Client: What is the target?

Consultant: A DUF3486 family protein from Hyphomicrobiales, possibly just one domain of it. The site is mostly strand, with neighbouring loop and helix residues, and mixes greasy side chains with basic ones.

Client: The target sequence is: MTLNIDDYDDYVDQDIRLIILRALAAEDNGAMHEGRLEIELKRFGYSKTREYIRNQLTFLEKTAGAVRNIVSGTVMVATIRKAGRAHLDRAQFLEGVKRPADPD

My starting antibody Fv is: VH: QVHLVQSGAEVKEPGSSVTVSCKASGGDFILHYYSWVRQAPGQGLEWMGGIFRLLKTVTSAQRFQGRVTFTADESTTTVYMDLSSLRSDDTAVYYCARGGLFVDDDDDEIRLRPIDSWGQGTLVTVSS VL: EIVMTQSPATLSLSSGERATLSCRASRSVSDYLAWYQQKPGQAPRLLIYDASKLATGFSARFAGSGSGTEFTLTISSLQSEDSAIYYCQQYFDDDLWTFGQGTKVEIK

Here is the predicted structure of the unmutated complex.
């Protein structure tokens, strides 16, 4: 087998991070809790654990600077930041997040 | 579509207390800030404070310190304003209004903002 | 406390004219400024947020501008349904949101 599983896992992580940013940006408050994010990811064919989703939200906050995370009781809520919106608008790309497709 | 429906008008004696309720429907209750604004007859708008369940934040304008309490019931998606030690100049229409949050990227602070909906208002009359 | 001052107190114009409403803050509120429209017997409605962004459900005849301490609401072609009191409000200070005293817009 010549496939690199680490490259596939990196691709999946980066795709999920893009989906998360898009879901947040579509909300009037720019915010979504992890349970809603789980549902959004399932719509794209990704079935992921709560721990996995929290790990991606941590990456988006601490590494990418794209979101701010809030823990309320037992649930984590993410809210999109300016840098996350700039990535979606293709104004300034973030490392580790899949780039949004060029319209043309 | 968010609807904020408030409890009915009240007539109160000086020195008593009032509770005004505001039921939110059609939105993510815990993800929004619910503020209270009052308007005395013929006067402008006065912000009183509010509650944000996500952050467990309760803010009261200093002039109401010790007299106002904001609470929320997540199971009924209802917020409450309790105002005590009523006096005649507390006669007003009391509104609830929905707001939200944003991140101020200049200082990395979470801040509150207005978003959209107001309740229909609740007239509280304090007899003299 | 950030004091919000509106002018004029009353603006009386004919249908189709351009209305210009002013709002000044006692210190900078960045662009964290909202405008509300209130008709008699009704709750206020959010009209403009972030100084210049139009809220859902309002015509593009309404435009907000400004930043810092000076803000303007413009109604490009005044219509009868625009008769109302307009309030500005700062949300820069999360501990004390404050409103201007209002500008009443009347159609002659």
């Amino acid at each position: 087998m010549t496939l690199n599983i680490d490259d596939y896992d990196d691709y999946v992580d980066q795709d999920i991070r893009l989906i998360i940013l898009r879901a947040l940006a579509a909300e009037d408050n720019g915010a979504m809790h992890e349970g809603r994010l789980e549902i959004e990811l399932k719509r794209f064919g990704y079935s992921k654990t709560r721990e996995y989703i929290r790990n991606q939200l941590t990456f988006l906050e601490k590494t990418a600077g794209a979101v701010r995370n809030i823990v309320s009781g037992t649930v984590m809520v993410a809210t999109i930041r300016k840098a996350g919106r700039a990535h979606l608008d293709r104004a300034q790309f973030l490392e580790g997040v899949k780039r949004p497709a060029d319209p043309d | 579509q968010v609807h904020l429906v408030q409890s009915g008008a009240e007539v109160k004696e000086p020195g008593s207390s009032v509770t005004v309720s505001c039921k939110a429907s059609g939105g993510d209750f815990i993800l929004h800030y619910y503020s209270w604004v009052r308007q005395a007859p013929g006067q402008g708008l006065e912000w009183m404070g509010g509650i944000f369940r996500l952050l467990k934040t309760v803010t009261s304008a200093q002039r109401f310190q010790g007299r106002v309490t904001f609470t929320a019931d997540e199971s009924t998606t209802t917020v409450y304003m309790d105002l005590s030690s009523l006096r005649s100049d507390d006669t007003a229409v009391y509104y609830c209004a929905r707001g939200g949050l944003f991140v101020d990227d200049d200082d990395d602070e979470i801040r509150l903002r207005p978003i959209d909906s107001w309740g229909q208002g609740t007239l509280v009359t304090v007899s003299s | 406390e950030i004091v919000m001052t509106q002018s004029p107190a009353t603006l009386s114009l004919s249908s189709g004219e351009r209305a210009t409403l002013s709002c000044r803050a006692s210190r900078s509120v960045s662009d964290y400024l909202a405008w509300y429209q209130q008709k008699p017997g009704q709750a206020p409605r959010l009209l403009i947020y972030d100084a210049s962004k139009l809220a859902t459900g309002f015509s593009a005849r309404f435009a907000g501008s400004g930043s810092g301490t000076e803000f303007t609401l413009t109604i490009s072609s005044l219509q009868s349904e625009d008769s109302a009191i307009y309030y500005c409000q700062q949300y820069f200070d999360d501990d004390l949101w404050t409103f201007g005293q209002g500008t009443k817009v009347e159609i002659k």

Consultant: H: and L: mark the antibody's heavy and light chains, each numbered sequentially; unprefixed residues are the target's. Every structure and outcome here is a computational prediction, not an assay result.

Client: What happens in a round with H:L55P, H:D105L and H:D108Y?

Consultant: Computed binding goes down sharply, and the model cannot place the antibody reliably. H:L55 originally rests against I70, while both CDR-H3 aspartates form salt bridges with R81, and H:D108 also with R68. Removing acids from this basic patch may be costly, though the proline could share the blame.

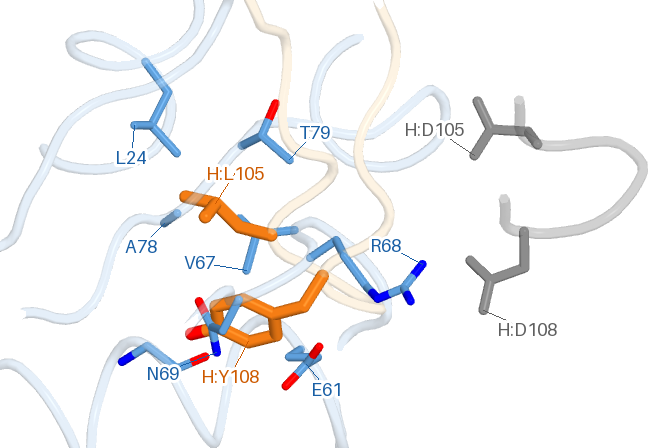
H:D108Y and H:D105L laid onto the earlier pose near R68 and T79, with old side chains gray, new ones orange and target residues blue. Only one of the repeated predictions is pictured each time, with dashes for its possible hydrogen bonds; a bond that most other predictions lack is treated as absent in the text.

Client: What about H:Y33R, H:L101P and H:D104L?

Consultant: Computed binding goes up, making this the working design. The pose shifts. H:L104 lies against R68 and T79, where the aspartate had no steady contact; leucine plausibly suits their nonpolar portions. H:P101 touches N29, giving up the leucine's T79 contact and backbone hydrogen bond to N29. H:F102 now supplies such a bond, and H:R53 gains one to S72. Position H:33 has no steady contact either way.

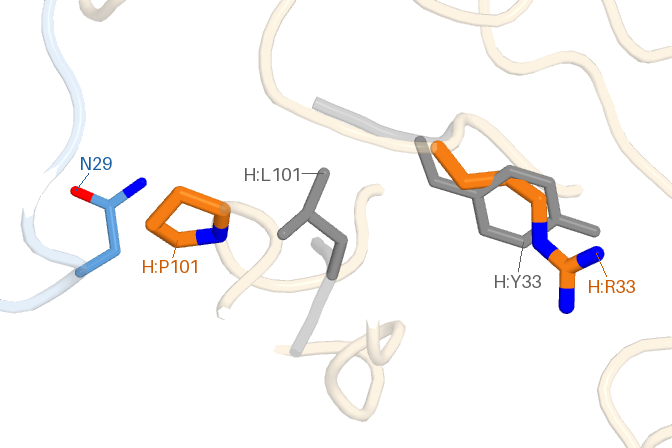
H:L101P and H:Y33R near N29, with the old binder laid onto the new pose.

Client: And H:L31M with H:R111K?

Consultant: Computed binding goes up a lot, and both swaps join the working design. In CDR-H1, the leucine reaches only V77, whereas the longer methionine also covers A31 and M32. That looks like the main gain, since neither residue at H:111 engages the target, but it isn't isolated. Elsewhere, H:E109 gains a salt bridge with R68, while H:D28 loses one with R36.

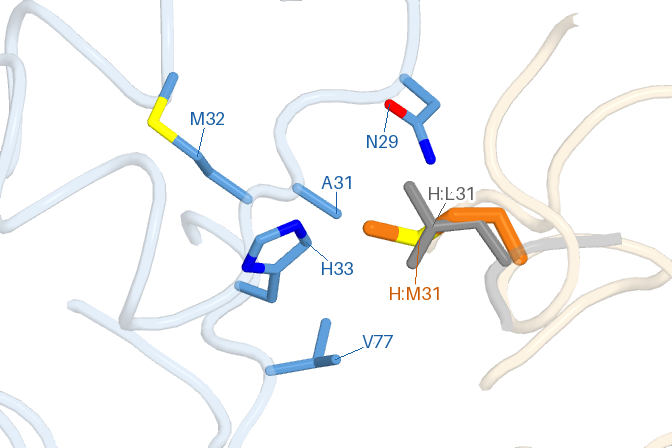
H:L31M beside A31, M32 and V77.

Client: How do H:M31F and H:K56D fare?

Consultant: Computed binding goes up, so the working design takes both. Phenylalanine meets the same A31, M32 and V77, perhaps covering that greasy patch better with its rigid ring. H:D56 loses the lysine's contact with S72, and H:F102 leaves T79. The contacts alone don't explain the gain.

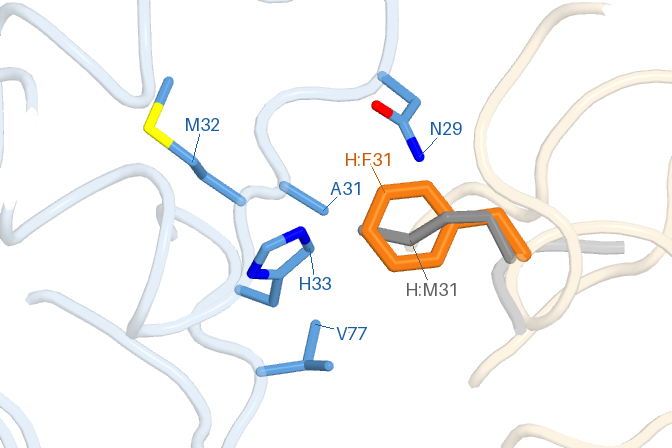
H:M31F beside A31, M32 and V77.

Client: Suppose we make H:P101I and H:L104I.

Consultant: Computed binding goes down steeply. H:I101 still touches N29, but H:I104 keeps T79 and loses R68. Farther off, H:F31 leaves A31 and M32, and H:L54 loses its backbone hydrogen bond to S72. Branching near the backbone may reshape CDR-H3 enough to unsettle the other loops.

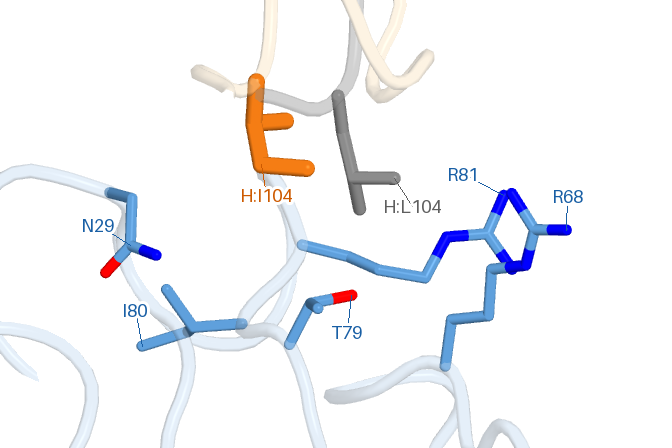
H:L104I near R68, T79 and R81.

Client: What do H:L54N, H:D56Y and H:F102N do?

Consultant: They send computed binding far down, leaving no trustworthy pose. In the working design, H:L54 nestles against I70 and V77, and H:F102 against A31. Small, polar asparagine is probably a poor substitute at such greasy spots. H:D56 has no steady contact to lose, and the tyrosine's effect is unclear.

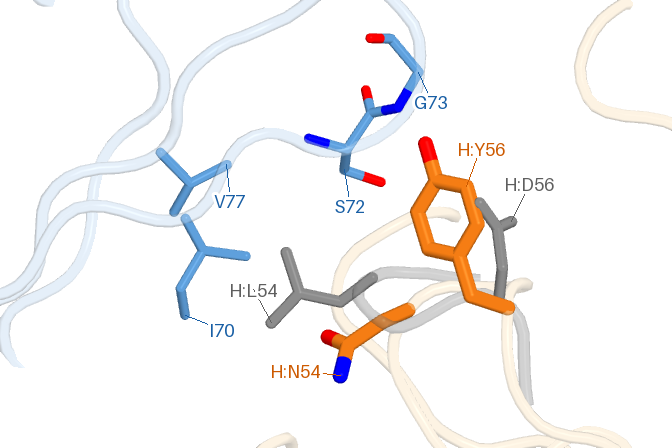
H:L54N and H:D56Y laid onto the earlier pose near I70, S72 and V77.

Client: How about H:D106E and H:D108L?

Consultant: Computed binding goes down. H:E106 loses the aspartate's backbone hydrogen bond to K82. H:L108 keeps its backbone bond to R68 and still leans on R81, but cannot form the salt bridge. The H:E109 bridge to R68 also disappears, so weaker charge pairing is a likely cause.

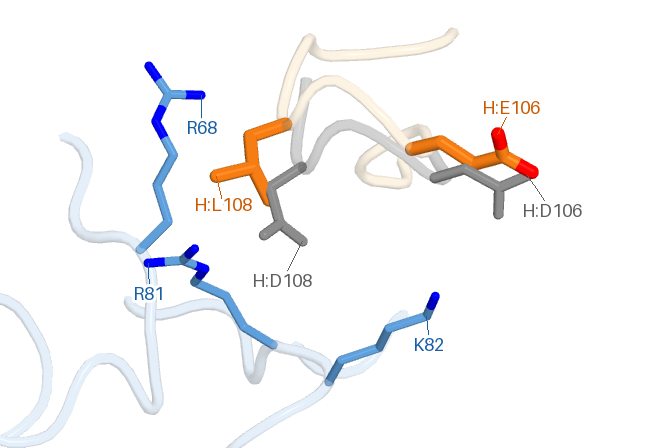
H:D108L and H:D106E near R68, R81 and K82.

Client: And a round with H:L54N, H:F102T and H:E109W?

Consultant: Computed binding goes down heavily, with no dependable placement. These swaps remove the leucine against I70 and V77, the ring against A31 and the acid paired with R68. Any of those losses could matter.

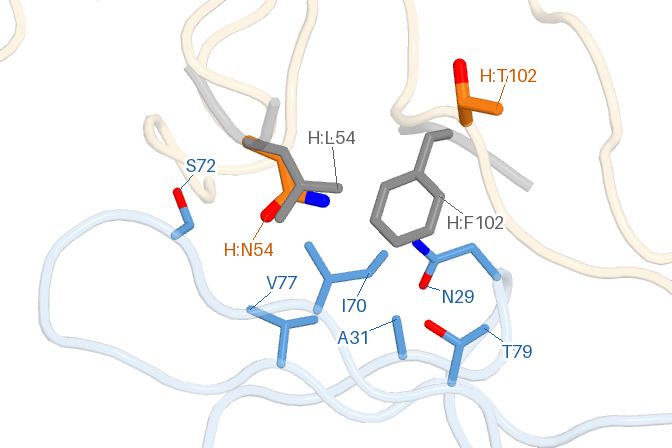
H:L54N and H:F102T laid onto the earlier pose near A31, I70 and V77.

Client: What comes of H:R53N, H:P101S and H:F102Y?

Consultant: Here computed binding goes down. H:N53 keeps the backbone bond to S72, and H:S101 still touches N29. H:Y102 retains its backbone bond to N29 but trades A31 for contact and a hydrogen bond with T79. That apparently doesn't compensate, as H:L54 and H:D108 lose their backbone bonds to S72 and R68.

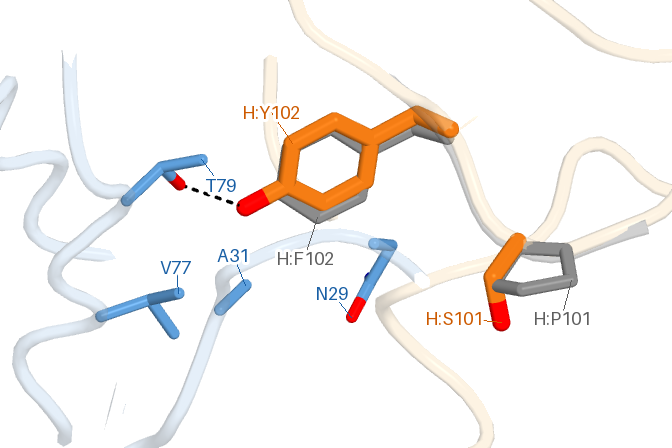
H:F102Y and H:P101S near N29, A31 and T79.

Client: What if we pair H:L55G with H:P101L?

Consultant: Computed binding goes down. H:L55 only grazes I70, so glycine sacrifices little contact, and H:L101 touches N29 as proline does. However, H:L54 loses its bond to S72. Both swaps allow more backbone freedom, which may loosen the loops.

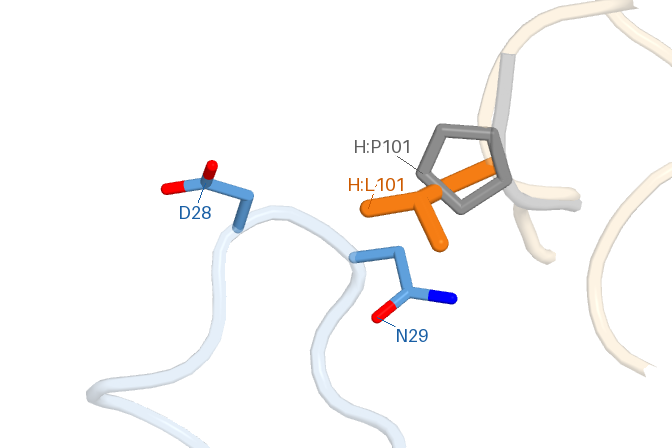
H:P101L near the target's D28 and N29.

Client: How does the model treat H:F31L, H:L54Q and H:P101G?

Consultant: Computed binding goes down by a wide margin, and the pose is uncertain. The side chain covering A31, M32 and V77 shrinks, the one against I70 turns polar, and the proline beside N29 becomes flexible glycine. Their effects can't be separated.

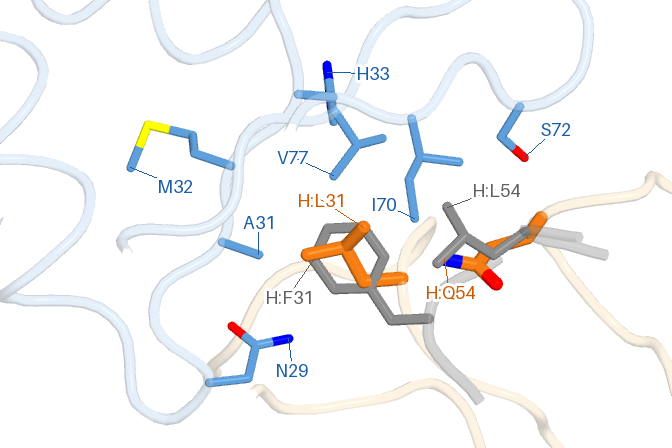
H:F31L and H:L54Q near A31, M32, I70 and V77.

Client: And H:L54N with H:I110L?

Consultant: Computed binding goes down sharply, without a reliable pose. H:I110 normally sits against R68 and I70, and leucine preserves its greasy character. That makes the polar asparagine at I70 and V77 the likelier cause, although shape at H:110 could matter too.

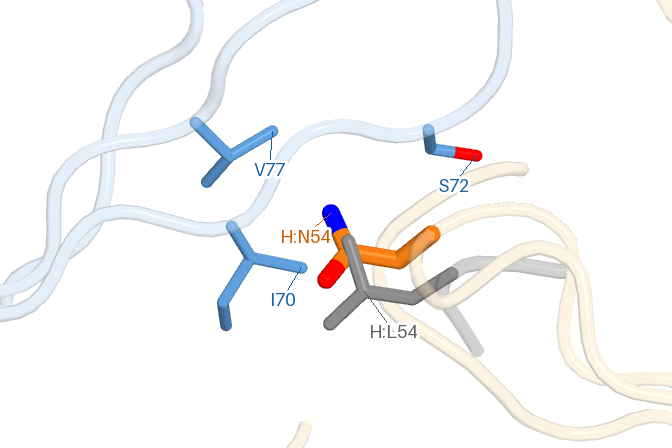
H:L54N beside I70, S72 and V77.

Client: What about H:F31L and H:P101H?

Consultant: Computed binding goes down a long way. The pose shifts: H:L31 keeps V77 but leaves A31 and M32 for I70 and S72, while H:H101 moves from N29 to A31. H:R53 and H:L54 both lose their backbone bonds to S72, suggesting that CDR-H2 is pulled out of alignment.

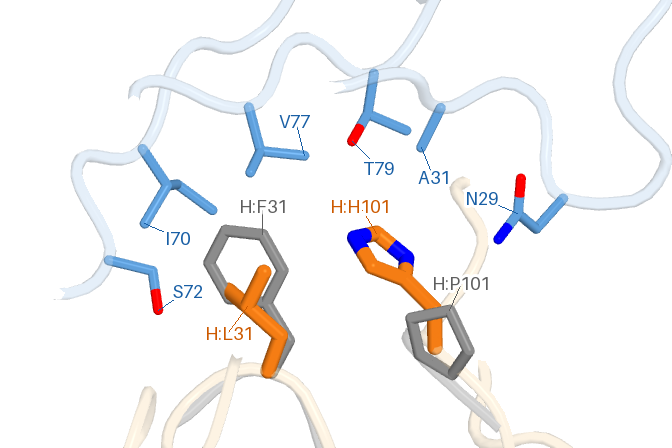
H:F31L and H:P101H near N29, A31, I70 and V77, with the old binder laid onto the new pose.

Client: What is the effect of H:L54V and H:P101T?

Consultant: A large one: computed binding goes down. The shorter valine keeps I70 but loses V77 and the backbone bond to S72, so being hydrophobic may not suffice without leucine's reach. H:T101 still touches N29, but its neighbour H:F102 loses the backbone bond there.

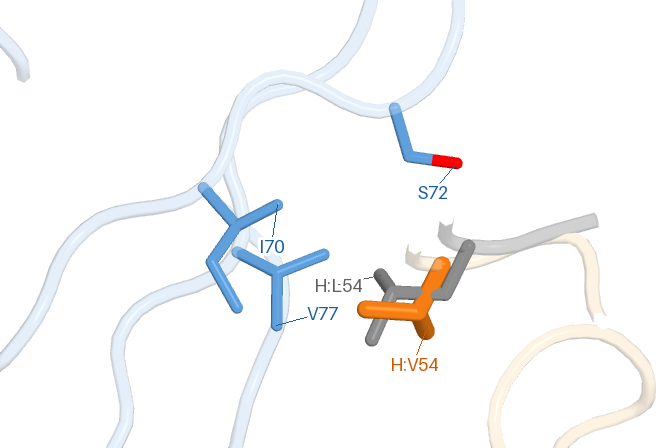
H:L54V beside I70, S72 and V77.

Client: Suppose we try H:F31H and H:F102L.

Consultant: Computed binding goes down greatly, and no convincing pose emerges. Both phenylalanines normally meet A31, with H:F31 also covering M32 and V77. Histidine is smaller and more polar, and leucine lacks the flat ring, so together they probably cover this patch poorly.

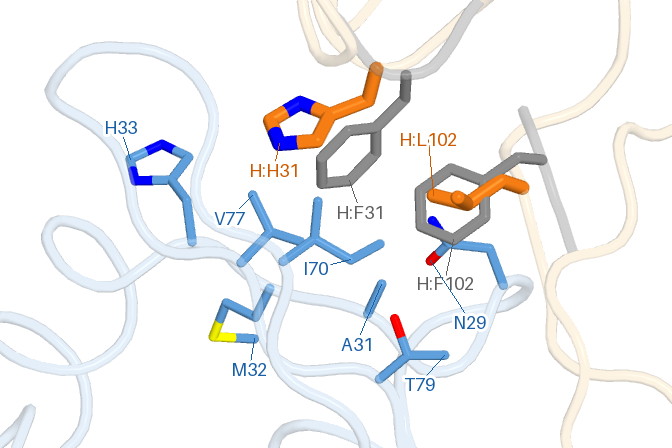
H:F31H and H:F102L near A31, M32 and V77.

Client: And H:F31Y with H:P101D?

Consultant: Computed binding goes down steeply. H:Y31 merely brushes N29, A31, M32, H33 and V77, perhaps because its hydroxyl hinders close seating. H:D101 still touches N29, though its charge may sit badly near the target's D28. H:D108 also loses its backbone bond to R68.

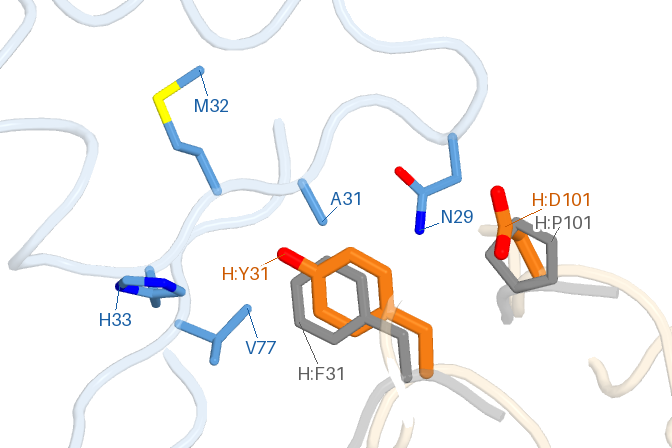
H:F31Y and H:P101D near N29, A31, M32 and V77.

Client: Which design comes out best overall?

Consultant: The working design from the fourth round, carrying H:L31F, H:Y33R, H:K56D, H:L101P, H:D104L and H:R111K. Its computed binding is far above the start's, and its interface is confidently predicted. The sequence is: VH: QVHLVQSGAEVKEPGSSVTVSCKASGGDFIFHRYSWVRQAPGQGLEWMGGIFRLLDTVTSAQRFQGRVTFTADESTTTVYMDLSSLRSDDTAVYYCARGGPFVLDDDDEIKLRPIDSWGQGTLVTVSS VL: EIVMTQSPATLSLSSGERATLSCRASRSVSDYLAWYQQKPGQAPRLLIYDASKLATGFSARFAGSGSGTEFTLTISSLQSEDSAIYYCQQYFDDDLWTFGQGTKVEIK

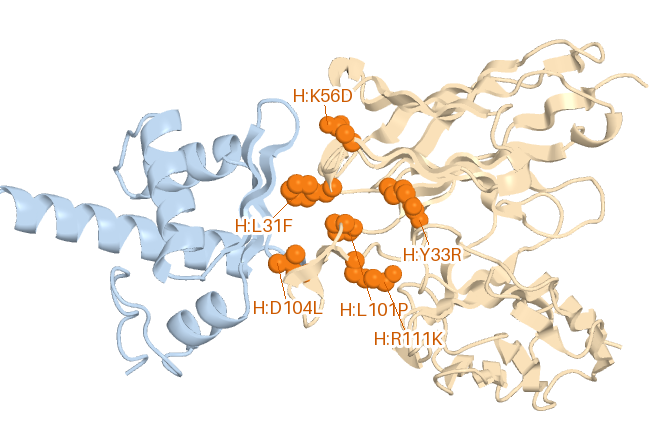
The whole final complex, with the target pale blue, the binder pale orange and side chains that differ from the start as orange spheres.

Client: So what does this target want from a binder?

Consultant: The predictions favor hydrophobic coverage of the strands, supplied by the heavy chain. That means phenylalanine at H:31 over A31, M32 and V77, with methionine as runner-up; leucine at H:54 spanning I70 and V77; and phenylalanine at H:102 against A31. H:L104 and H:I110 rest against R68, reaching T79 and I70 respectively.

They also favor backbone hydrogen bonds from H:R53 and H:L54 to S72, H:F102 to N29, H:D106 to K82 and H:D108 to R68. Proline at H:101 may help by holding CDR-H3 in shape. Acids suit the basic edge, with H:D108 pairing with R81 and H:E109 with R68.

They argue against polar or shorter side chains at H:54, polar rings at H:31, replacing H:P101 or H:F102, and removing those acids. Since every round combines swaps, these preferences are inferred from recurring patterns, and real binding remains unknown.